# Designing a helical minibinder against a bacterial DUF1353 protein

The target is a bacterial DUF1353 domain-containing protein, possibly just one domain of it. Its site is a mostly helical surface of tryptophan, leucine, phenylalanine and proline, with polar and positively charged side chains among them.

Target sequence: MKPFLETLKKTLVKIPASDLPSPVITYLVAEKCWRLEGPYELPAGAVLPRDPQTALKIPAGFKFDLASIPRPLWWLIAPFELSIAAPLVHDFLYRSGGNPPQDSVTPPRSYTRKETDQIFKHLMKGERVKPWRMNSAYLAVRWFGGKAWKD

The binder has 74 residues and forms two helices joined by an acidic loop.

Starting binder: QSEEEMERLMRAYMENSAAFIEIANEVVKIMEAAGGDDDDDDDDEETRAKRAEATELVAAMEELWNKLEELERQ

Predicted structure:
Amino acid sequence: MKPFLETLKKTLVKIPASDLPSPVITYLVAEKCWRLEGPYELPAGAVLPRDPQTALKIPAGFKFDLASIPRPLWWLIAPFELSIAAPLVHDFLYRSGGNPPQDSVTPPRSYTRKETDQIFKHLMKGERVKPWRMNSAYLAVRWFGGKAWKD
Amino acid sequence: QSEEEMERLMRAYMENSAAFIEIANEVVKIMEAAGGDDDDDDDDEETRAKRAEATELVAAMEELWNKLEELERQ
Repeated sequence: MKPFLETLKKTLVKIPASDLPSPVITYLVAEKCWRLEGPYELPAGAVLPRDPQTALKIPAGFKFDLASIPRPLWWLIAPFELSIAAPLVHDFLYRSGGNPPQDSVTPPRSYTRKETDQIFKHLMKGERVKPWRMNSAYLAVRWFGGKAWKD
Repeated sequence: QSEEEMERLMRAYMENSAAFIEIANEVVKIMEAAGGDDDDDDDDEETRAKRAEATELVAAMEELWNKLEELERQ
């Protein structure tokens, strides 16, 4: 019959082979950022392993970028690997200084910058980012992301 | 000529990037082996030296990026 089509279907399905749901985004060329087109939800246990009770919801329309990473290191996330949930969640928590809107995190809680960077690393693992890329992006936000963290 | 300068700047950029990646792999392994992500602010002397080195690498890459952009305009 069509073994090529079955091989192609496996290849296409592999693209979304992540432990995480895929966010729906649009790149806004004039603003140089992404916009979330539908709400993005992580169920309890998916946000941070040591906090298995907490679920997260980011509302549609949220805009995000790579401001927590120095410009010369942006190639770690944008040009070579589709890791979208990690930077989305990371920027969402950074923008609020770890104090997201009350109905975005269930049960409600605050996050430190360190916890937020650990969430970033955890989500990159779930998006199957290569280890050298994940380690580099994590260290970048750990050591240089403080300027982007809301007081 | 400007092609040779561009190649030299790109090579330096890639060398600085590789050095940063090595630092990141080493530091993250240390953090994970210690099990202590709780005390980022209590870095030992070696970790502080690596952070200073990483800071210089990022600054150097920023300068190289600016020079590369300038050459593209010419």

Binder helix 1 runs from target Pro72 and Trp75 across to target Ser136, Leu139 and Trp143, and helix 2 returns past target Phe144 toward target Arg71. All structures and changes in binding here are computed, not measured. Each trial makes replacements in the incumbent, meaning the best binder so far, and is compared with it.

## Helix 1 and the surface from target Pro72 to Ser136

Trial 1: with M10R+Y13F+D42E, the binder's predicted affinity for the target rises. Binder Tyr13 lies against target Pro72 and hydrogen bonds to its backbone. Phe13 gives up that bond, keeps the proline contact and also reaches target Trp75. Binder positions 10 and 42 make no lasting contact before or after.

Elsewhere, binder Ser17, Ile21 and Val58 pick up target Trp75, Leu76 and Leu73, respectively, while binder Phe20 leaves target Ala140 and binder Asp40 loses its salt bridge to target Arg142. Better nonpolar packing plausibly outweighs the lost polar bonds, though no single replacement can take the credit. All three carry forward.

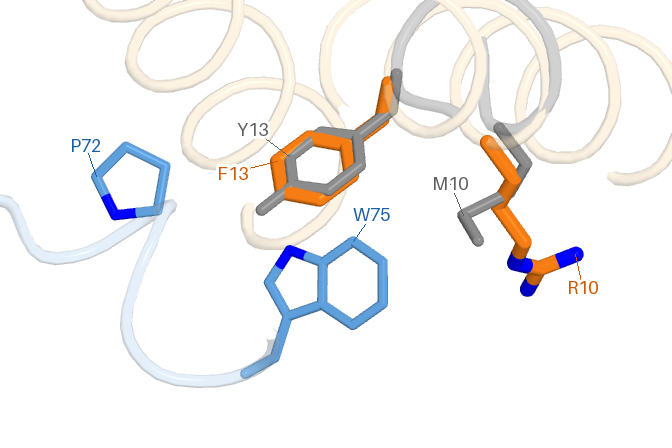
Y13F and M10R with target Pro72 and Trp75, with old side chains in gray, new ones in orange and target residues in blue. Only one of the repeated predictions is pictured each time, with dashes for its possible hydrogen bonds; the text counts only contacts that most of the models share.

Trial 2: introducing A24T+W65L increases the computed affinity. Binder Ala24 touches target Asn135, Ser136 and Leu139. Thr24 trades the asparagine for target Trp143 and adds a hydrogen bond to Ser136. Threonine offers both a hydroxyl and a methyl group, which seems to suit this mixed surface. Binder Leu65 covers target Arg71 and Pro72, as the larger tryptophan does.

Binder Asn25 also gains packing and a backbone hydrogen bond at target Trp132, and binder Ile21 shifts from target Leu76 to Trp75. Binder Phe20 and Ile23 lose target Ser136 and Trp143, respectively. Neither replacement is tested alone, and both join the incumbent.

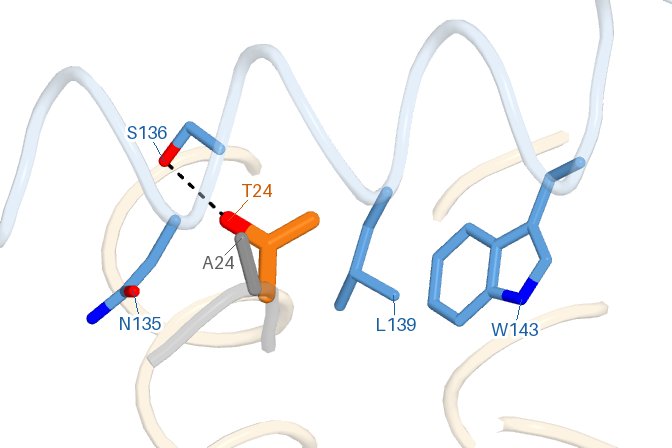
A24T with target Asn135, Ser136, Leu139 and Trp143.

Trial 3: the S17G+D39G variant is expected to bind about as well as the incumbent. Binder Ser17 rests against target Trp75, which glycine only grazes, and loop position 39 stays free of the target. Binder Met61 gains target Leu73. The serine contact appears to contribute little, and neither replacement is kept.

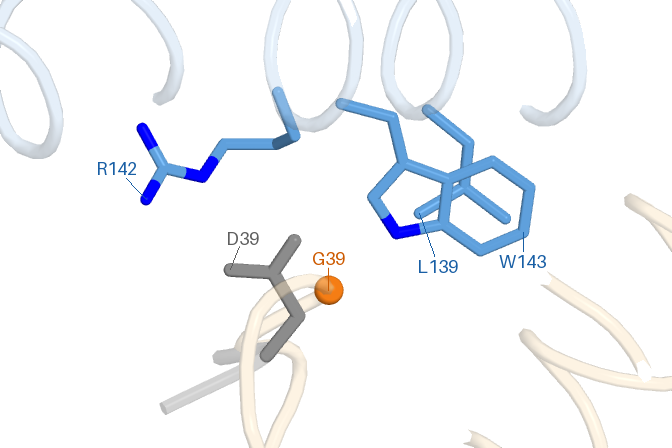
D39G with target Leu139, Arg142 and Trp143.

Trial 4: with F20Y+I21V, predicted affinity stays about where it is. Binder Phe20 sits against target Leu73 and Phe144. Tyr20 keeps Leu73, exchanges Phe144 for Ser136 and hydrogen bonds to the target backbone at Ser136 and Ala140. Burying a hydroxyl means stripping water from it, so those bonds may only repay that cost. Binder Val21 reaches target Trp75 and Trp132, just as isoleucine does. The incumbent stays.

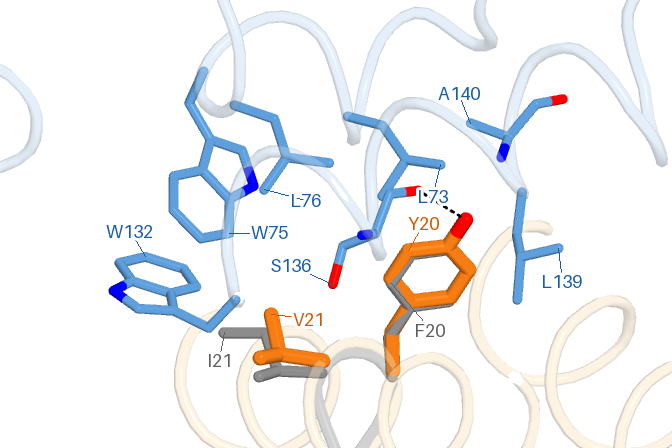
F20Y and I21V near target Leu73, Trp75, Trp132 and Ser136, with the old binder laid onto the new pose.

Trial 5: introducing F20Y+L68I leaves the modelled affinity essentially unchanged. Binder Tyr20 makes the same backbone bonds. Binder Ile68 touches target Phe4, where leucine has no steady partner. Binder Arg10 and Phe13 reach Phe4 too, and Phe13 adds target Leu8. Meanwhile, binder Ser17 loses target Trp75 and binder Leu65 loses target Pro72. The gains and losses may cancel, and nothing carries forward.

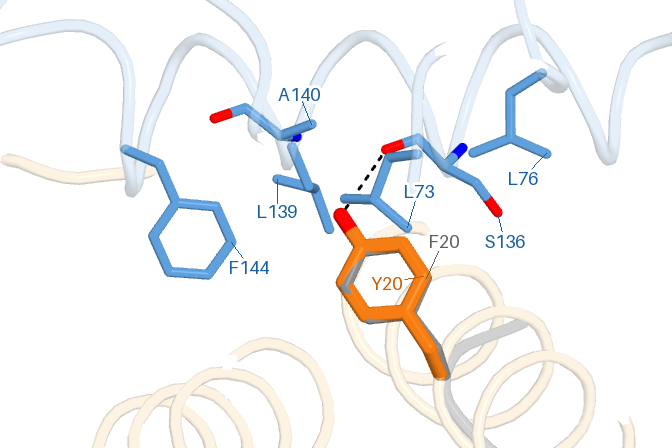
F20Y near target Leu73, Ser136, Ala140 and Phe144, with the old binder laid onto the new pose.

Trial 6: the F20Y+I21V+E26Q variant is predicted to be about as able to bind as the incumbent. Binder Tyr20 repeats its backbone bonds and also touches target Leu76, while binder Val21 keeps both target tryptophans. Binder position 26 has no stable contact as glutamate or glutamine, so its charge seems unimportant. The variant is set aside.

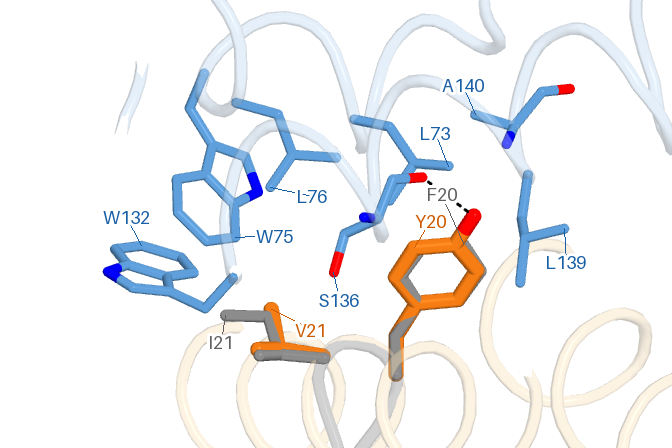
F20Y and I21V with target Leu73, Trp75, Leu76, Trp132 and Ser136.

Trial 7: with F13L+F20D, predicted affinity falls sharply. In the incumbent, Phe13 covers target Pro72 and Trp75, and Phe20 covers target Leu73 and Phe144. The variant cannot be placed reliably, so its contacts are unknown. A likely problem is that aspartate brings a charge into a nonpolar patch that accepts phenylalanine or tyrosine, though losing the ring at binder position 13 may also matter. Both replacements are dropped.

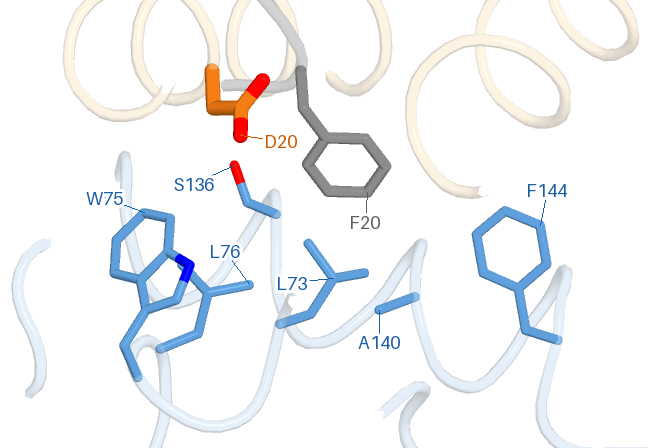
F20D near target Leu73, Leu76, Ala140 and Phe144, with the variant laid onto the earlier design's pose.

## Around target Arg71 and Pro72

Trial 8: introducing M61F+E62L+L65Y greatly decreases the computed affinity. Binder Phe61 extends methionine's contact with target Pro72 to Leu73 and Trp75. Binder Leu62 stays on Pro72 but lacks glutamate's salt bridge to target Arg71. Binder Tyr65 swaps leucine's packing against Arg71 and Pro72 for a hydrogen bond to Arg71 and contact with target Leu5.

Helix 1 gains target Phe4 and Leu8, but binder Phe13, Thr24 and Val58 lose target Pro72, Trp143 and Pro70, respectively. The added bulk may lever the binder out of its seat, so new contacts need not mean a better fit. The incumbent stays.

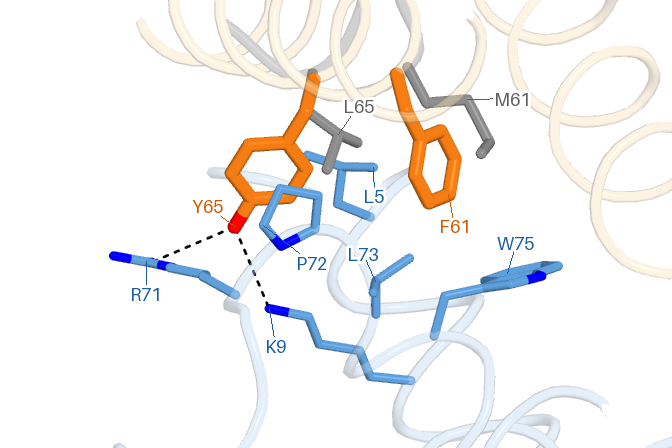
L65Y and M61F near target Leu5, Arg71, Pro72 and Trp75, with the old binder laid onto the new pose.

Trial 9: the F13H+N66A variant is expected to be far less able to bind. Binder His13 holds neither of phenylalanine's partners, target Pro72 and Trp75, and binder Ala66 cannot make asparagine's hydrogen bond to target Arg71. The pose shifts, and binder Glu62 loses its salt bridge to that arginine. The smaller, more polar histidine ring probably suits the patch poorly, but its effect is not isolated. Neither replacement is kept.

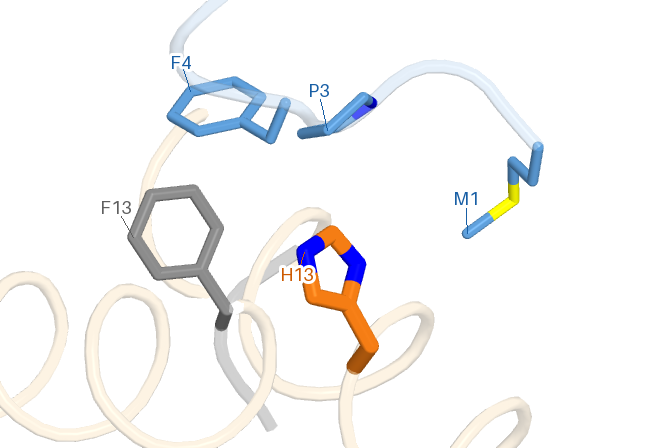
F13H with target Met1, Pro3 and Phe4, with the old binder laid onto the new pose.

## Helix 1 and the acidic loop

Trial 10: with I21V+D39G, modelled affinity holds roughly steady. Valine is one carbon smaller than isoleucine, yet binder position 21 still spans target Trp75 and Trp132. Binder position 39 has no lasting partner either way. The incumbent is unchanged.

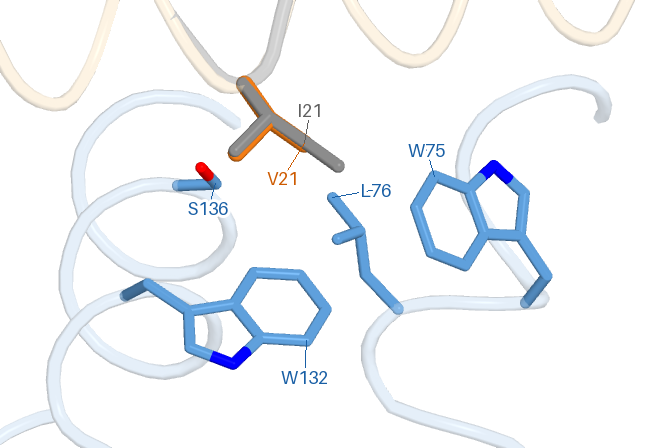
I21V with target Trp75, Leu76, Trp132 and Ser136.

Trial 11: introducing E3A+I21V leaves predicted affinity about the same. Binder position 3 is outside the interface before and after, and binder Val21 again preserves the contacts with target Trp75 and Trp132. Either branched side chain seems sufficient there. The incumbent keeps Glu3 and Ile21.

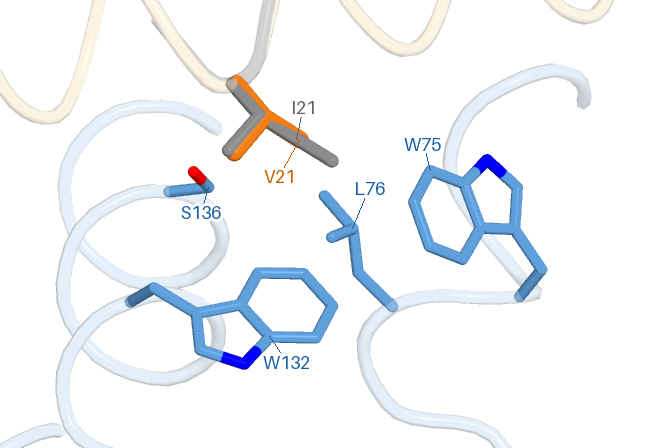
I21V shown beside target Trp75, Leu76, Trp132 and Ser136.

Trial 12: the F20Y+D39G variant is predicted to bind much as the incumbent does. Binder Tyr20 again gives up target Phe144 and bonds to the target backbone at Ser136 and Ala140. Binder Gly39 only brushes target Lys114, Gln118 and Tyr138, where aspartate has no steady contact. Binder Glu62 adds packing against target Arg71, while binder Phe13 and Ser17 lose target Trp75. Tyrosine still shows no net advantage, and nothing is kept.

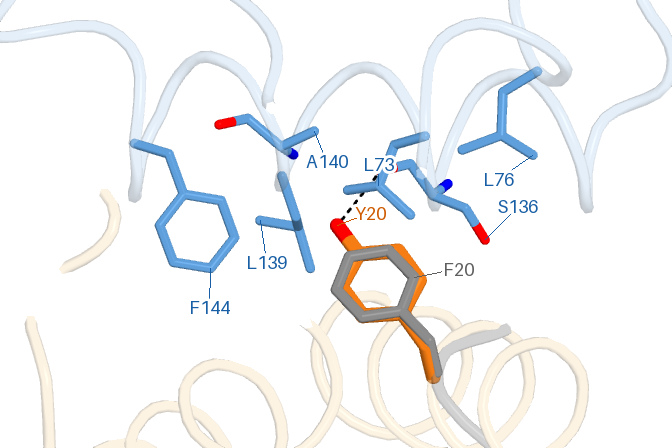
F20Y with target Leu73, Ser136, Ala140 and Phe144.

Trial 13: with D38E+D40Y+R51L, computed affinity stays near the incumbent's. Binder Asp38 pairs with target Lys114, whereas the longer Glu38 pairs with target Arg50 and hydrogen bonds to target Gln118. Binder position 40 only skims Lys114 in either form. Binder Leu51 loses arginine's hydrogen bond to the backbone of target Trp143, but still lies against that residue and adds target Phe144.

Binder Asp37 gains hydrogen bonds to target Lys114 and Tyr138, and binder Phe20 gains target Trp143, while binder Asn25 lets go of target Trp132 and Asn135. This looks like an even exchange, and the incumbent stays.

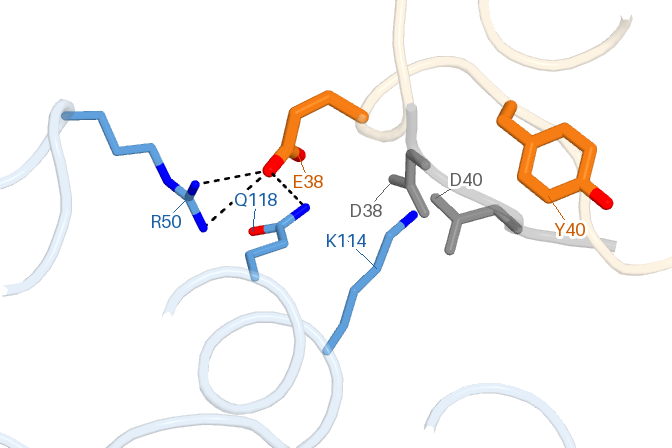
D38E and D40Y with target Arg50, Lys114 and Gln118.

## Both helices, from target Arg71 to Trp143

Trial 14: introducing N66D+E69R makes little difference to predicted affinity. Binder Asp66 turns asparagine's hydrogen bond with target Arg71 into a salt bridge. Binder position 69 loses its own salt bridge and places a positive charge beside that arginine. The two effects plausibly offset each other, and neither replacement carries forward.

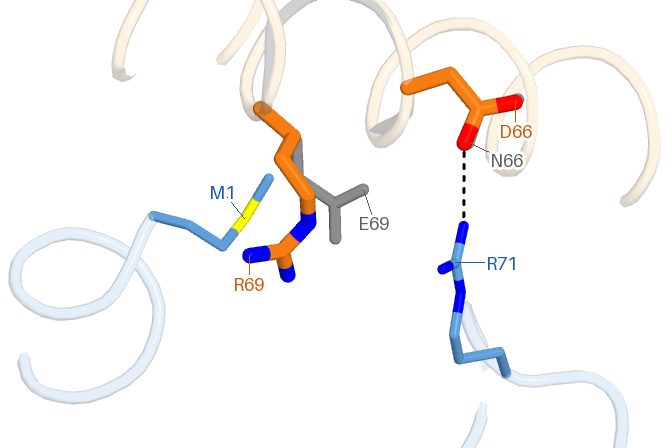
E69R and N66D near target Met1 and Arg71, with the old binder laid onto the new pose.

Trial 15: the S17G+I21V+D37G variant is expected to remain about as able to bind. Binder Gly17 nearly loses serine's contact with target Trp75, binder Val21 retains target Trp75 and Trp132, and loop position 37 stays unengaged. This agrees with the earlier tolerance of smaller side chains at binder positions 17 and 21. The incumbent stands.

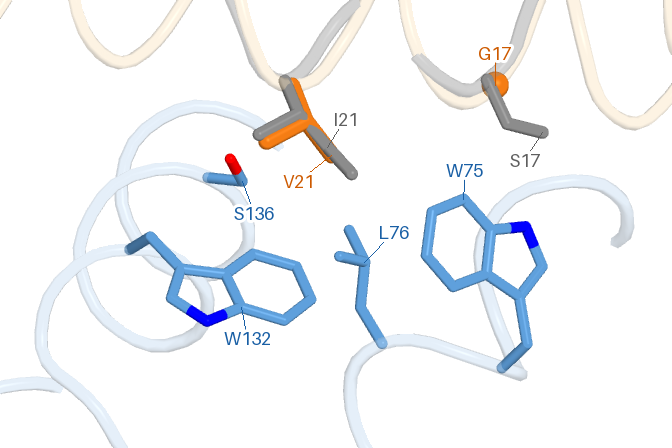
I21V and S17G with target Trp75, Leu76, Trp132 and Ser136.

Trial 16: with E62Q+L68I, modelled affinity is roughly unchanged. Binder Gln62 still rests on target Pro72, but the salt bridge to target Arg71 goes, as does binder Asn66's hydrogen bond to it. Binder position 68 has no steady contact before or after. Those polar links therefore appear dispensable here, so the missing salt bridge alone is unlikely to explain trials 8 and 9. The incumbent is retained.

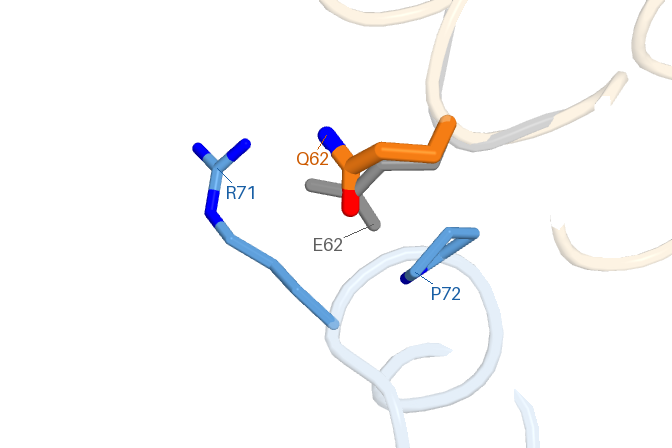
E62Q near target Arg71 and Pro72, with the old binder laid onto the new pose.

Trial 17: introducing F13S+V58D steeply decreases predicted affinity. No trustworthy pose emerges, so only the old contacts offer clues. Serine removes the binder ring that covers target Pro72 and Trp75, and aspartate puts a charge where binder Val58 meets target Pro70, Leu73 and Phe144. Either could undermine the nonpolar interface, and both are discarded.

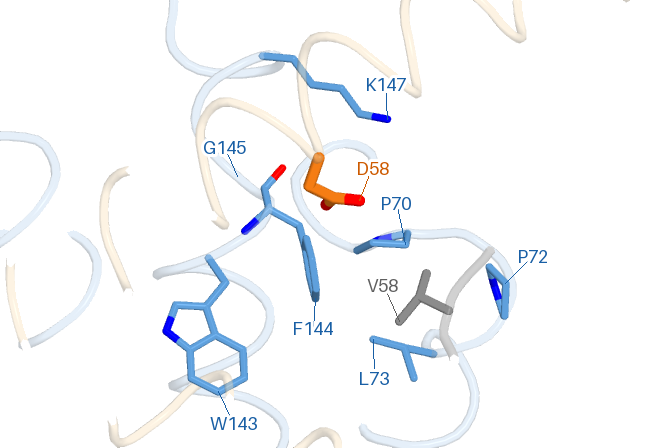
V58D near target Pro70, Leu73 and Phe144, with the variant laid onto the earlier design's pose.

Trial 18: the R51W+E62I variant is predicted to be much less able to bind. Binder Trp51 still touches target Trp143 but loses arginine's bond to its backbone. Binder Ile62 keeps target Pro72 but loses the salt bridge to target Arg71. Each bond is lost without clear cost in another variant (trials 13 and 16), so the contacts do not fully explain this result. Losing both together, or fitting these shapes into the interface, may be the problem. The incumbent stays.

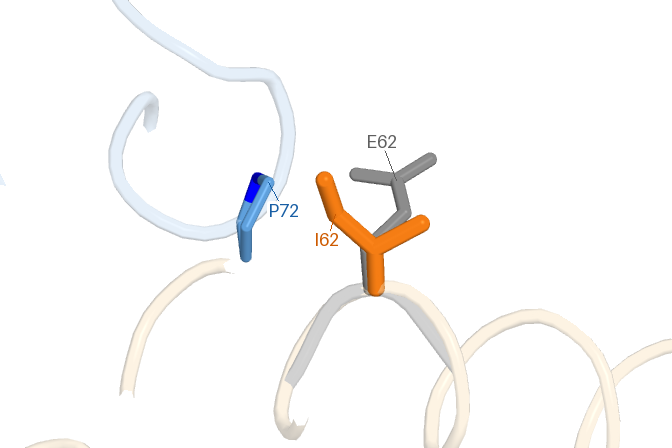
E62I beside target Pro72, with the old binder laid onto the new pose.

Trial 19: with F13M+R51Q+E62P, computed affinity falls a long way. Binder Met13 keeps target Trp75 but not Pro72, and binder Gln51 touches target Trp143 without the backbone bond. Binder Pro62 meets target Pro72 but cannot pair with target Arg71. Binder Ser17 and Ile21 lose target Trp75 and binder Val58 loses target Pro70, although binder Phe20 gains target Ala140. Proline lacks a backbone NH and may distort helix 2, but its share of the loss is unknown. None of these replacements is kept.

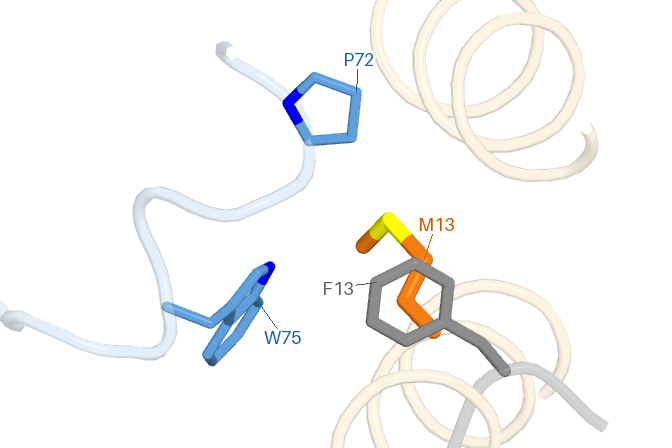
F13M with target Pro72 and Trp75.

## What the site wants from a binder

The best design overall comes from trial 2 and carries M10R+Y13F+A24T+D42E+W65L. It is predicted to bind better than the starting design, and its interface is modelled with confidence.

Final binder: QSEEEMERLRRAFMENSAAFIEITNEVVKIMEAAGGDDDDDEDDEETRAKRAEATELVAAMEELLNKLEELERQ

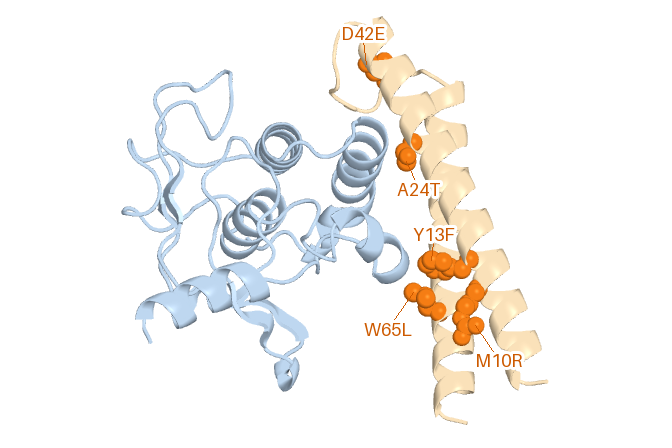
The whole final complex, with the target in pale blue, the binder in pale orange and side chains that differ from the start as orange spheres.

The predictions favor a nonpolar core, with binder Phe13 on target Pro72 and Trp75, phenylalanine or tyrosine at binder position 20 on target Leu73, and binder Val58 among target Pro70, Leu73 and Phe144. Isoleucine or valine serves at binder position 21, against target Trp75 and Trp132. Binder Thr24, bonded to target Ser136, is favored together with binder Leu65 over target Arg71 and Pro72.

Polar contacts appear more negotiable. Binder position 51 accepts arginine or leucine against target Trp143, and position 62 accepts glutamate or glutamine beside target Pro72. The loop tolerates the replacements tried, and extra hydrogen bonds do not automatically raise predicted affinity.

The predictions disfavor variants with aspartate at binder position 20 or 58, with leucine, histidine, serine or methionine at 13, with leucine, isoleucine or proline at 62, with tryptophan or glutamine at 51, or with aromatic rings at both 61 and 65. Each warning comes from combined replacements, so the individual blame is inferred. Overall, the models favor keeping the core uncharged and snug, with an aromatic ring over target Pro72 and no added crowding along helix 2.